A helical minibinder against bacterial phosphoribosyl-ATP pyrophosphatase

The starting design was a 91-residue minibinder that laid its second and third helices against bacterial phosphoribosyl-ATP pyrophosphatase, an enzyme of histidine biosynthesis. All structures and binding effects described here were computed and would need experimental confirmation.

Target sequence: MTEQNHILDAVYGVILARKATQTENSYTASLMRKGLDSVLKKVGEEATELVIAGKGGVADEVVYEAADLFFHTLLLLSYQDIPLERVYTELRRRFGISGIDEKNSRTT

Starting binder: GSEEDLRRTERLLAEFKATGKPEETLEALKNIIDAAHFRLQEVKESGDGDKEAKREIRAVIAAALQAIVEMKQYVRAGKGEVSPKMKILLV

The predicted pose of the binder on its target:
């Protein structure tokens, strides 16, 4: 139940599919073919864009750049064969959520 | 353009719900997302700051991703036919 249809799961699924199929016109596959340094560079660039947007004070711009950063972070995870679930597990560990979710998930 | 892709996204989701052709629909939605990401990167690299163009492209990405989420929910609810290959793709 904690792995339900979260939008980040959909994004990760698209990225994983494109990595596996090596579709020629895929942005994801194209960036991965350039190698780890290129992927890391994009993550850094989008993080910088988010900082600039935050400085600008326009909420929509912050949201847009945060989403761009999330996308490229997920792309990095896929590139390095790190399941997105491991990030979820770490966050649940920090917030103590898994015990509560276990109780509720058994009744639904 | 973006408006055409938004309409196509809506048609793809409706067609999936009516016919249960998840693999073709999913692949078409992923292609829309890929093309939109290429366009978005091009606009960002141009440096012209065309906020309306970026907003429109991002709306396409959001709509196509939301359509994928709805497909996953539809499948998990036991609706629509799902092949073993599709189950892997919807993970």
């Amino acid at each position: 139940m904690t792995e339900q249809n979260h939008i980040l799961d959909a994004v990760y699924g698209v990225i994983l599919a494109r990595k596996a199929t090596q579709t020629e016109n895929s942005y994801t596959a194209s960036l991965m073919r350039k190698g780890l340094d290129s992927v890391l560079k994009k993550v850094g660039e989008e993080a910088t864009e988010l900082v600039i947007a935050g400085k600008g004070g326009v909420a929509d711009e912050v949201v847009y750049e945060a989403a761009d950063l999330f996308f490229h972070t997920l792309l990095l995870l896929s590139y390095q064969d790190i399941p997105l679930e491991r990030v979820y597990t770490e966050l649940r560990r920090r917030f103590g959520i898994s015990g509560i979710d276990e109780k509720n998930s058994r009744t639904t | 353009g973006s408006e055409e892709d938004l309409r196509r996204t809506e048609r793809l989701l409706a067609e999936f719900k009516a016919t249960g052709k998840p693999e073709e629909t999913l692949e078409a939605l992923k292609n829309i997302i890929d093309a939109a990401h290429f366009r978005l990167q091009e606009v960002k690299e141009s440096g012209d700051g065309d906020k309306e163009a970026k907003r429109e492209i991002r709306a396409v990405i959001a709509a196509a991703l939301q359509a994928i989420v709805e497909m996953k929910q539809y499948v998990r609810a036991g609706k629509g036919e799902v092949s073993p290959k599709m189950k892997i793709l919807l993970v």

On helix 2, binder E27, K30, N31 and D34 surrounded target R18, while binder H37, F38 and Q41 gathered around target Y27. Binder K44 and R58 formed salt bridges within an acidic patch made of target E46, E65 and D68. On helix 3, binder L65 covered the nonpolar target residues I7, A10 and V11. Each step was compared with the best design so far, called the reference.

The first step changed binder R to L at position 55 and Q to Y at position 66, where helix 3 grazed target Y64 and I7, respectively. The predicted interface was worse than that of the reference. The variant could not be placed reliably, and such faint original contacts offered little explanation.

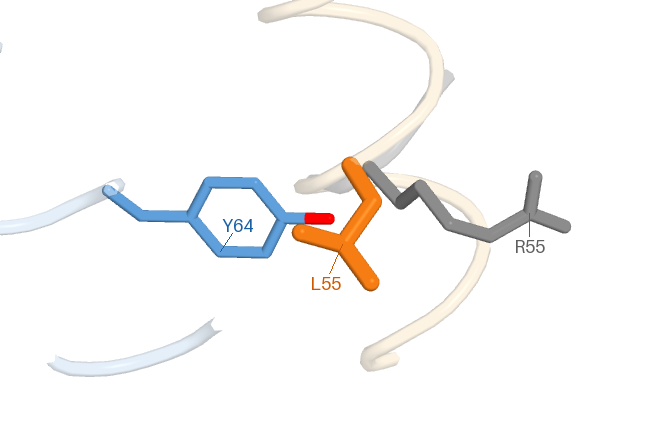
R to L at position 55 near target Y64, overlaid on the reference pose, with the old side chain gray, the new one orange and the target blue. Only one of the repeated predictions is pictured each time, with dashes for its possible hydrogen bonds; the description keeps to bonds found in a majority of the models.

The next step substituted D to N at position 34, F to L at position 38 and R to M at position 58. D34 had paired with target R18, F38 had covered target residues 25 to 27, and R58 had bridged target E65 and D68. Binding was expected to be poorer. No dependable pose emerged, though removing charges from two salt-bridge sites plausibly contributed.

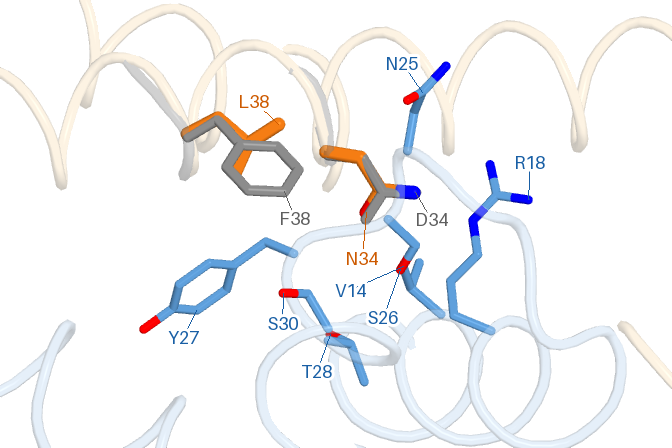
D to N at position 34 and F to L at position 38, overlaid on the reference pose near target R18, S26 and Y27.

Then came R to A at position 7, which had no steady target contact, and K to M at position 30, which lay against target V14, A17 and R18. Predicted binding rose sharply, and this variant became the reference. M30 settled on target V14 and A17, while on helix 4 binder I88 gained target L16 and A17, and binder L89 gained target G13. An uncharged chain probably suited this nonpolar surface better, although the substitutions were not tested separately.

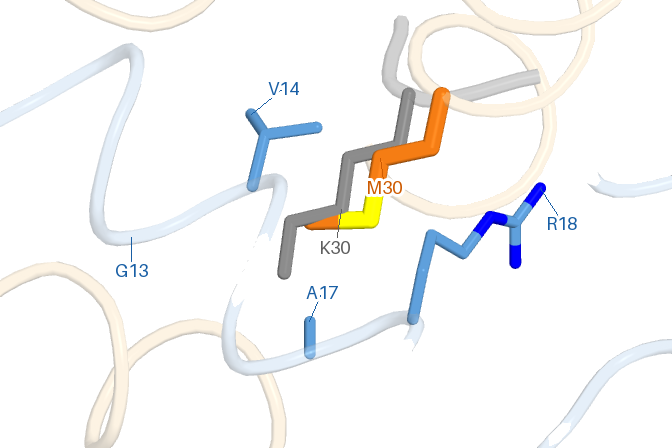
K to M at position 30, with target G13, V14, A17 and R18.

G to S at position 1 and K to L at position 85 replaced two binder residues without stable target contacts. The pair was predicted to favor complex formation and was carried forward. S1 remained uninvolved, and L85 on helix 4 only brushed target A17 and T21, too lightly to explain the gain with confidence.

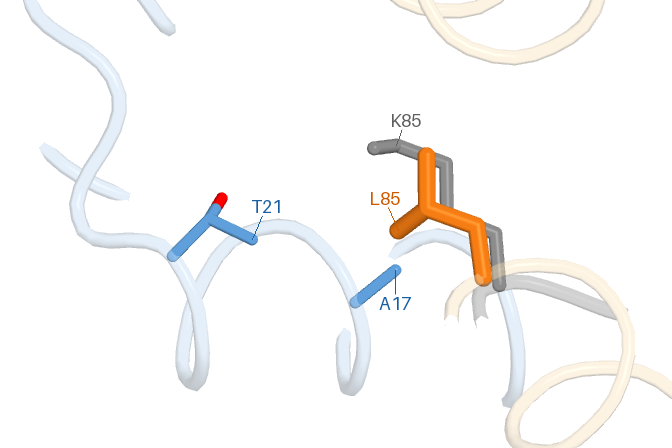
K to L at position 85, with target A17 and T21.

Also on helix 4, I to Q at position 88 accompanied L to I at position 89. I88 had rested on target L16 and A17, and L89 on target G13 and V14. Introduced into the reference, the substitutions impaired modelled binding. Q88 kept target A17 and hydrogen-bonded to the L16 backbone, while I89 lost target V14. The new bond apparently did not repay the reduced nonpolar packing.

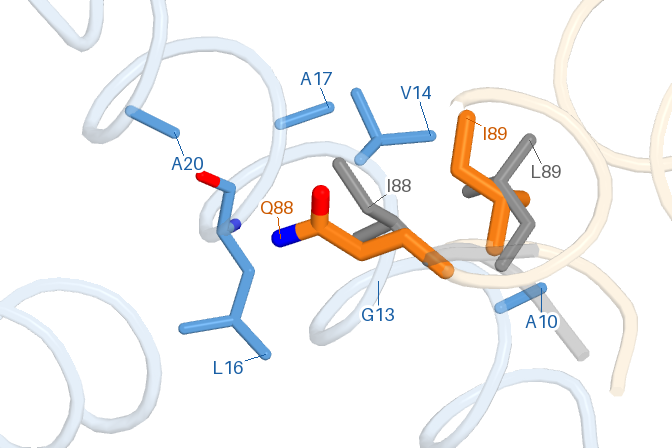
I to Q at position 88 and L to I at position 89, with target G13, V14, L16 and A17.

The following step combined M to Q at position 30 with D to W at position 34. In the reference, M30 touched target V14, A17 and R18, while D34 paired with target R18 and hydrogen-bonded to target S26 and the Y27 backbone. The computed interface was far worse. Its geometry was uncertain, but bulky, neutral tryptophan was unlikely to sustain the aspartate's network.

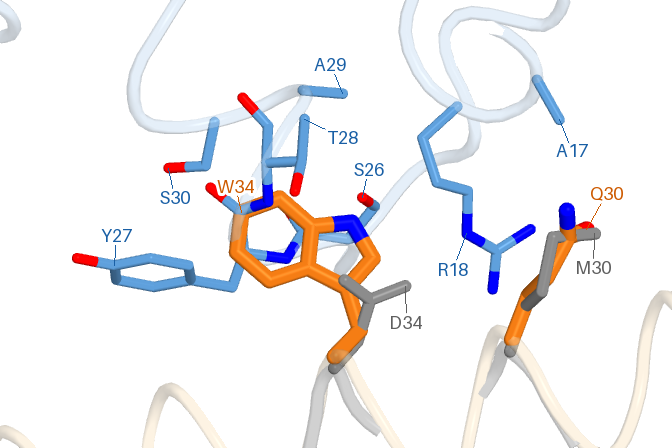
M to Q at position 30 and D to W at position 34, overlaid on the reference pose near target A17, R18 and S26.

N to Y at position 31 was tried with I to S at position 68. N31 had hydrogen-bonded to target R18, and I68 had just reached target V14. With both made, binding was expected to be much poorer. No trustworthy pose resulted; crowding near the arginine and loss of nonpolar bulk on helix 3 were both possible causes.

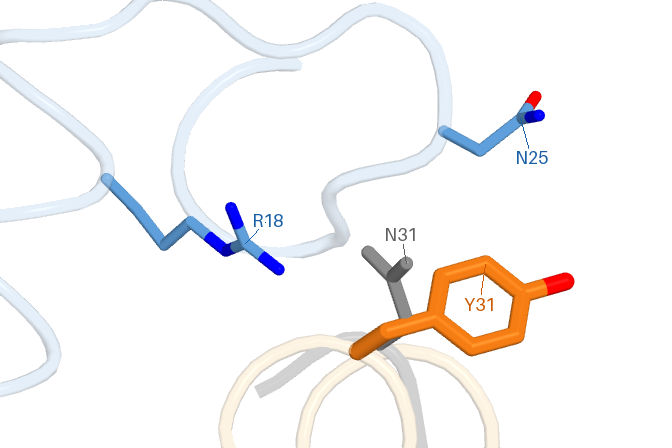
N to Y at position 31, with target R18 and N25.

Next were D to L at position 34, L to Y at position 40 and L to V at position 85. D34 had held target R18, S26 and Y27, whereas L40 only skimmed target D68, and L85 target A17 and T21. Predicted binding fell steeply. The binder's placement was unresolved, but loss of the aspartate's polar bonds seemed the likeliest contributor.

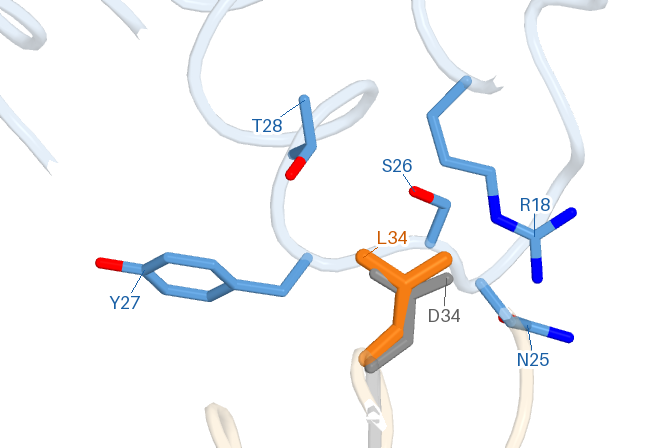
D to L at position 34, overlaid on the reference pose near target R18, S26 and Y27.

Another step made H to S at position 37, F to L at position 38 and I to R at position 88. H37 had contacted target Y27 and F71, F38 target S26 and Y27, and I88 target L16 and A17. The combination was predicted to disfavor complex formation strongly. S37 and L38 retained only target Y27, R88 merely grazed target A20, and binder D34 lost its backbone hydrogen bond. Thinner packing in two regions probably accounted for the decline.

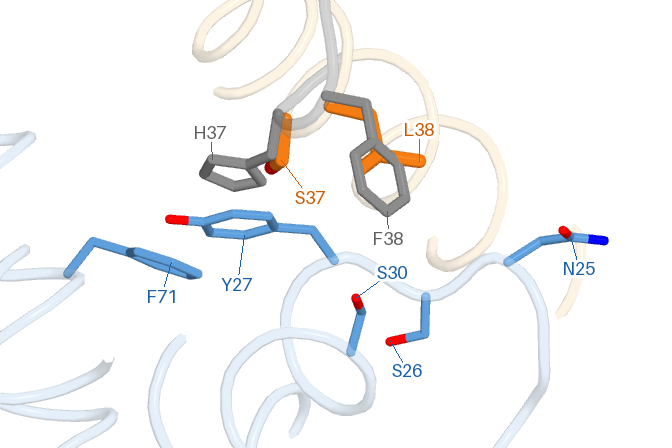
H to S at position 37 and F to L at position 38, with target S26, Y27 and F71.

E to P at position 24, a helix 2 site without steady target contact, was paired with M to I at position 30, which lay on target V14, A17 and R18. These substitutions severely impaired modelled binding. I30 lost target A17, although binder R55 and V69 gained packing against target Y64 and I7, respectively. The branched isoleucine may have fitted poorly, or proline, still away from the target, may have disturbed the helix.

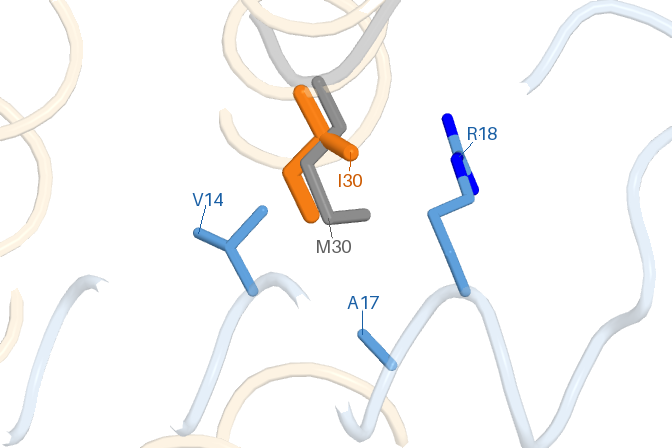
M to I at position 30, with target V14, A17 and R18.

K to T at position 44 came with K to R at position 51. K44 had bridged target E46, E65 and D68, and K51 had leaned on target E61. The predicted interface was worse than the reference's. R51 added a salt bridge to target E61, but T44 made no lasting contact, and binder Q41 lost its hydrogen bond to target K42. Short, neutral threonine presumably left the acidic patch underserved.

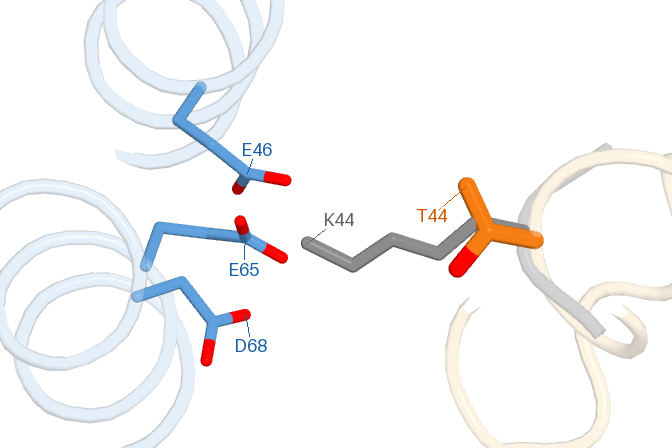
K to T at position 44, with target E46, E65 and D68.

D to L at position 34 returned, now with F to Q at position 38 and V to I at position 69. D34 had paired with target R18 and shared target S26 and Y27 with F38, while V69 lightly met target I7 and A10. Binding was expected to be far poorer. No reliable arrangement was found, and disruption around target R18 and Y27 was again a reasonable inference.

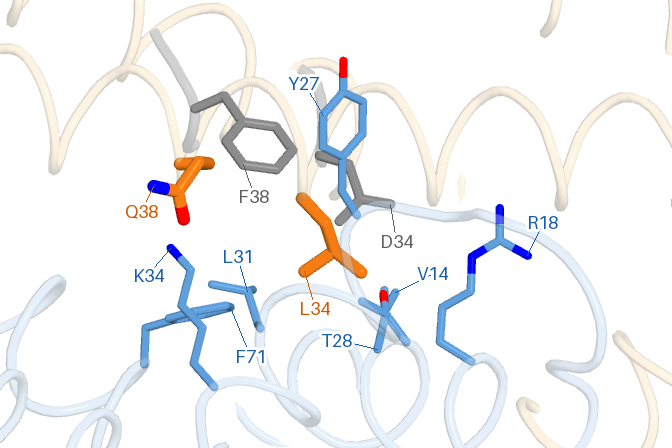
D to L at position 34 and F to Q at position 38, with target R18, Y27 and T28.

The next step made P to S at position 22, L to M at position 65 and K to I at position 72. P22 had no regular target partner, L65 by now rested only on target V11, and K72 brushed target D9 and A10. Computed binding moved upward, and all three entered the reference. M65 spanned target A10, V11 and V14, and binder I68 closed onto target V14. S22 stayed clear and I72 scarcely reached target A10, so the flexible methionine's broader coverage was a likely but unisolated cause.

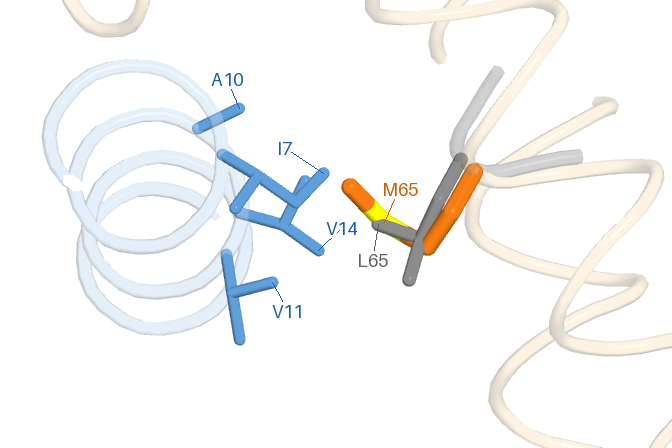
L to M at position 65, with target I7, A10, V11 and V14.

M to L at position 30 revisited the site over target V14, A17 and R18, alongside Y to R at position 74, which lacked a steady target contact. The pair was predicted to disfavor complex formation. R74 found no partner, and L30, like isoleucine before it, missed target A17, suggesting that methionine's unbranched reach mattered.

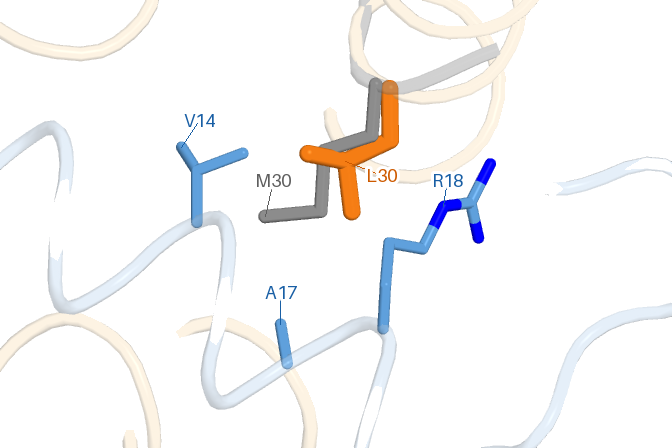
M to L at position 30, with target V14, A17 and R18.

R to Y at position 58 was joined by L to T at position 89. R58 had lain on target Y64 and bridged target E65 and D68, while L89 covered target G13 and V14. Modelled binding was essentially unaltered, and the reference was retained. Y58 kept target Y64 and hydrogen-bonded to target D68, T89 preserved both contacts, and binder Q41 and I88 gained target Y27 and A20, respectively. These additions may have offset the lost salt bridges.

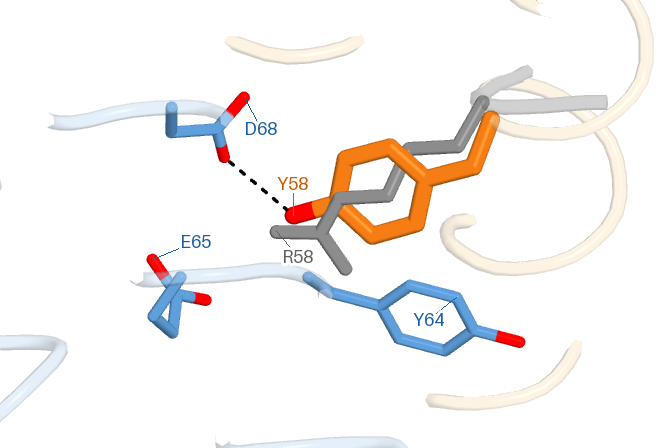
R to Y at position 58, with target Y64, E65 and D68.

M to D at position 30 was combined with F to W at position 38. M30 had contacted target V14, A17 and R18, and F38 target N25, S26 and Y27. The predicted interface was much worse than that of the reference. Without a credible pose, a charge on nonpolar surface and an oversized ring remained tentative explanations.

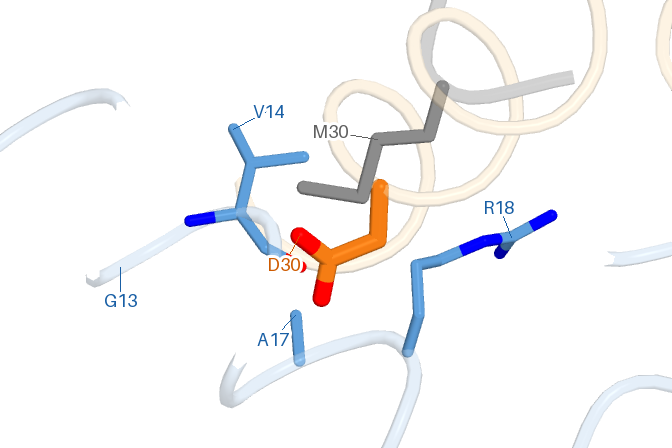
M to D at position 30, overlaid on the reference pose near target V14, A17 and R18.

The best design overall carried the new residues S1, A7, S22, M30, M65, I72 and L85. Its interface was confidently modelled, and its predicted binding was far better than that of the starting design.

Final binder: SSEEDLARTERLLAEFKATGKSEETLEALMNIIDAAHFRLQEVKESGDGDKEAKREIRAVIAAAMQAIVEMIQYVRAGKGEVSPLMKILLV

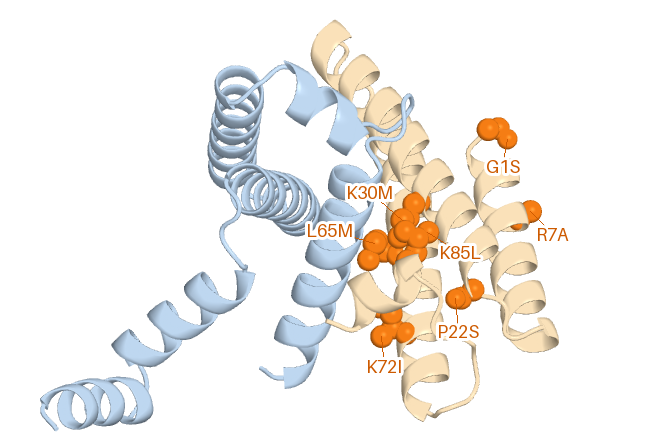
The final complex, with the target pale blue, the binder pale orange and side chains that differ from the start as orange spheres.

The predictions favored nonpolar coverage of the target helix from A10 to A17, supplied by flexible methionines at binder positions 30 and 65 with support from I68, I88 and L89. They also favored keeping binder D34, alongside E27 and N31, at target R18, the rings of binder H37 and F38 at target Y27, and a long positive side chain at position 44 for the acidic patch. Tyrosine at position 58 and threonine at position 89 were tolerated together.

The predictions argued against charged, polar or branched residues at binder position 30, losing the aspartate at 34, replacing the rings at 37 and 38, a short neutral residue at 44, and polar or charged residues at 88. Because every step combined substitutions, each of these single-position preferences remained an inference.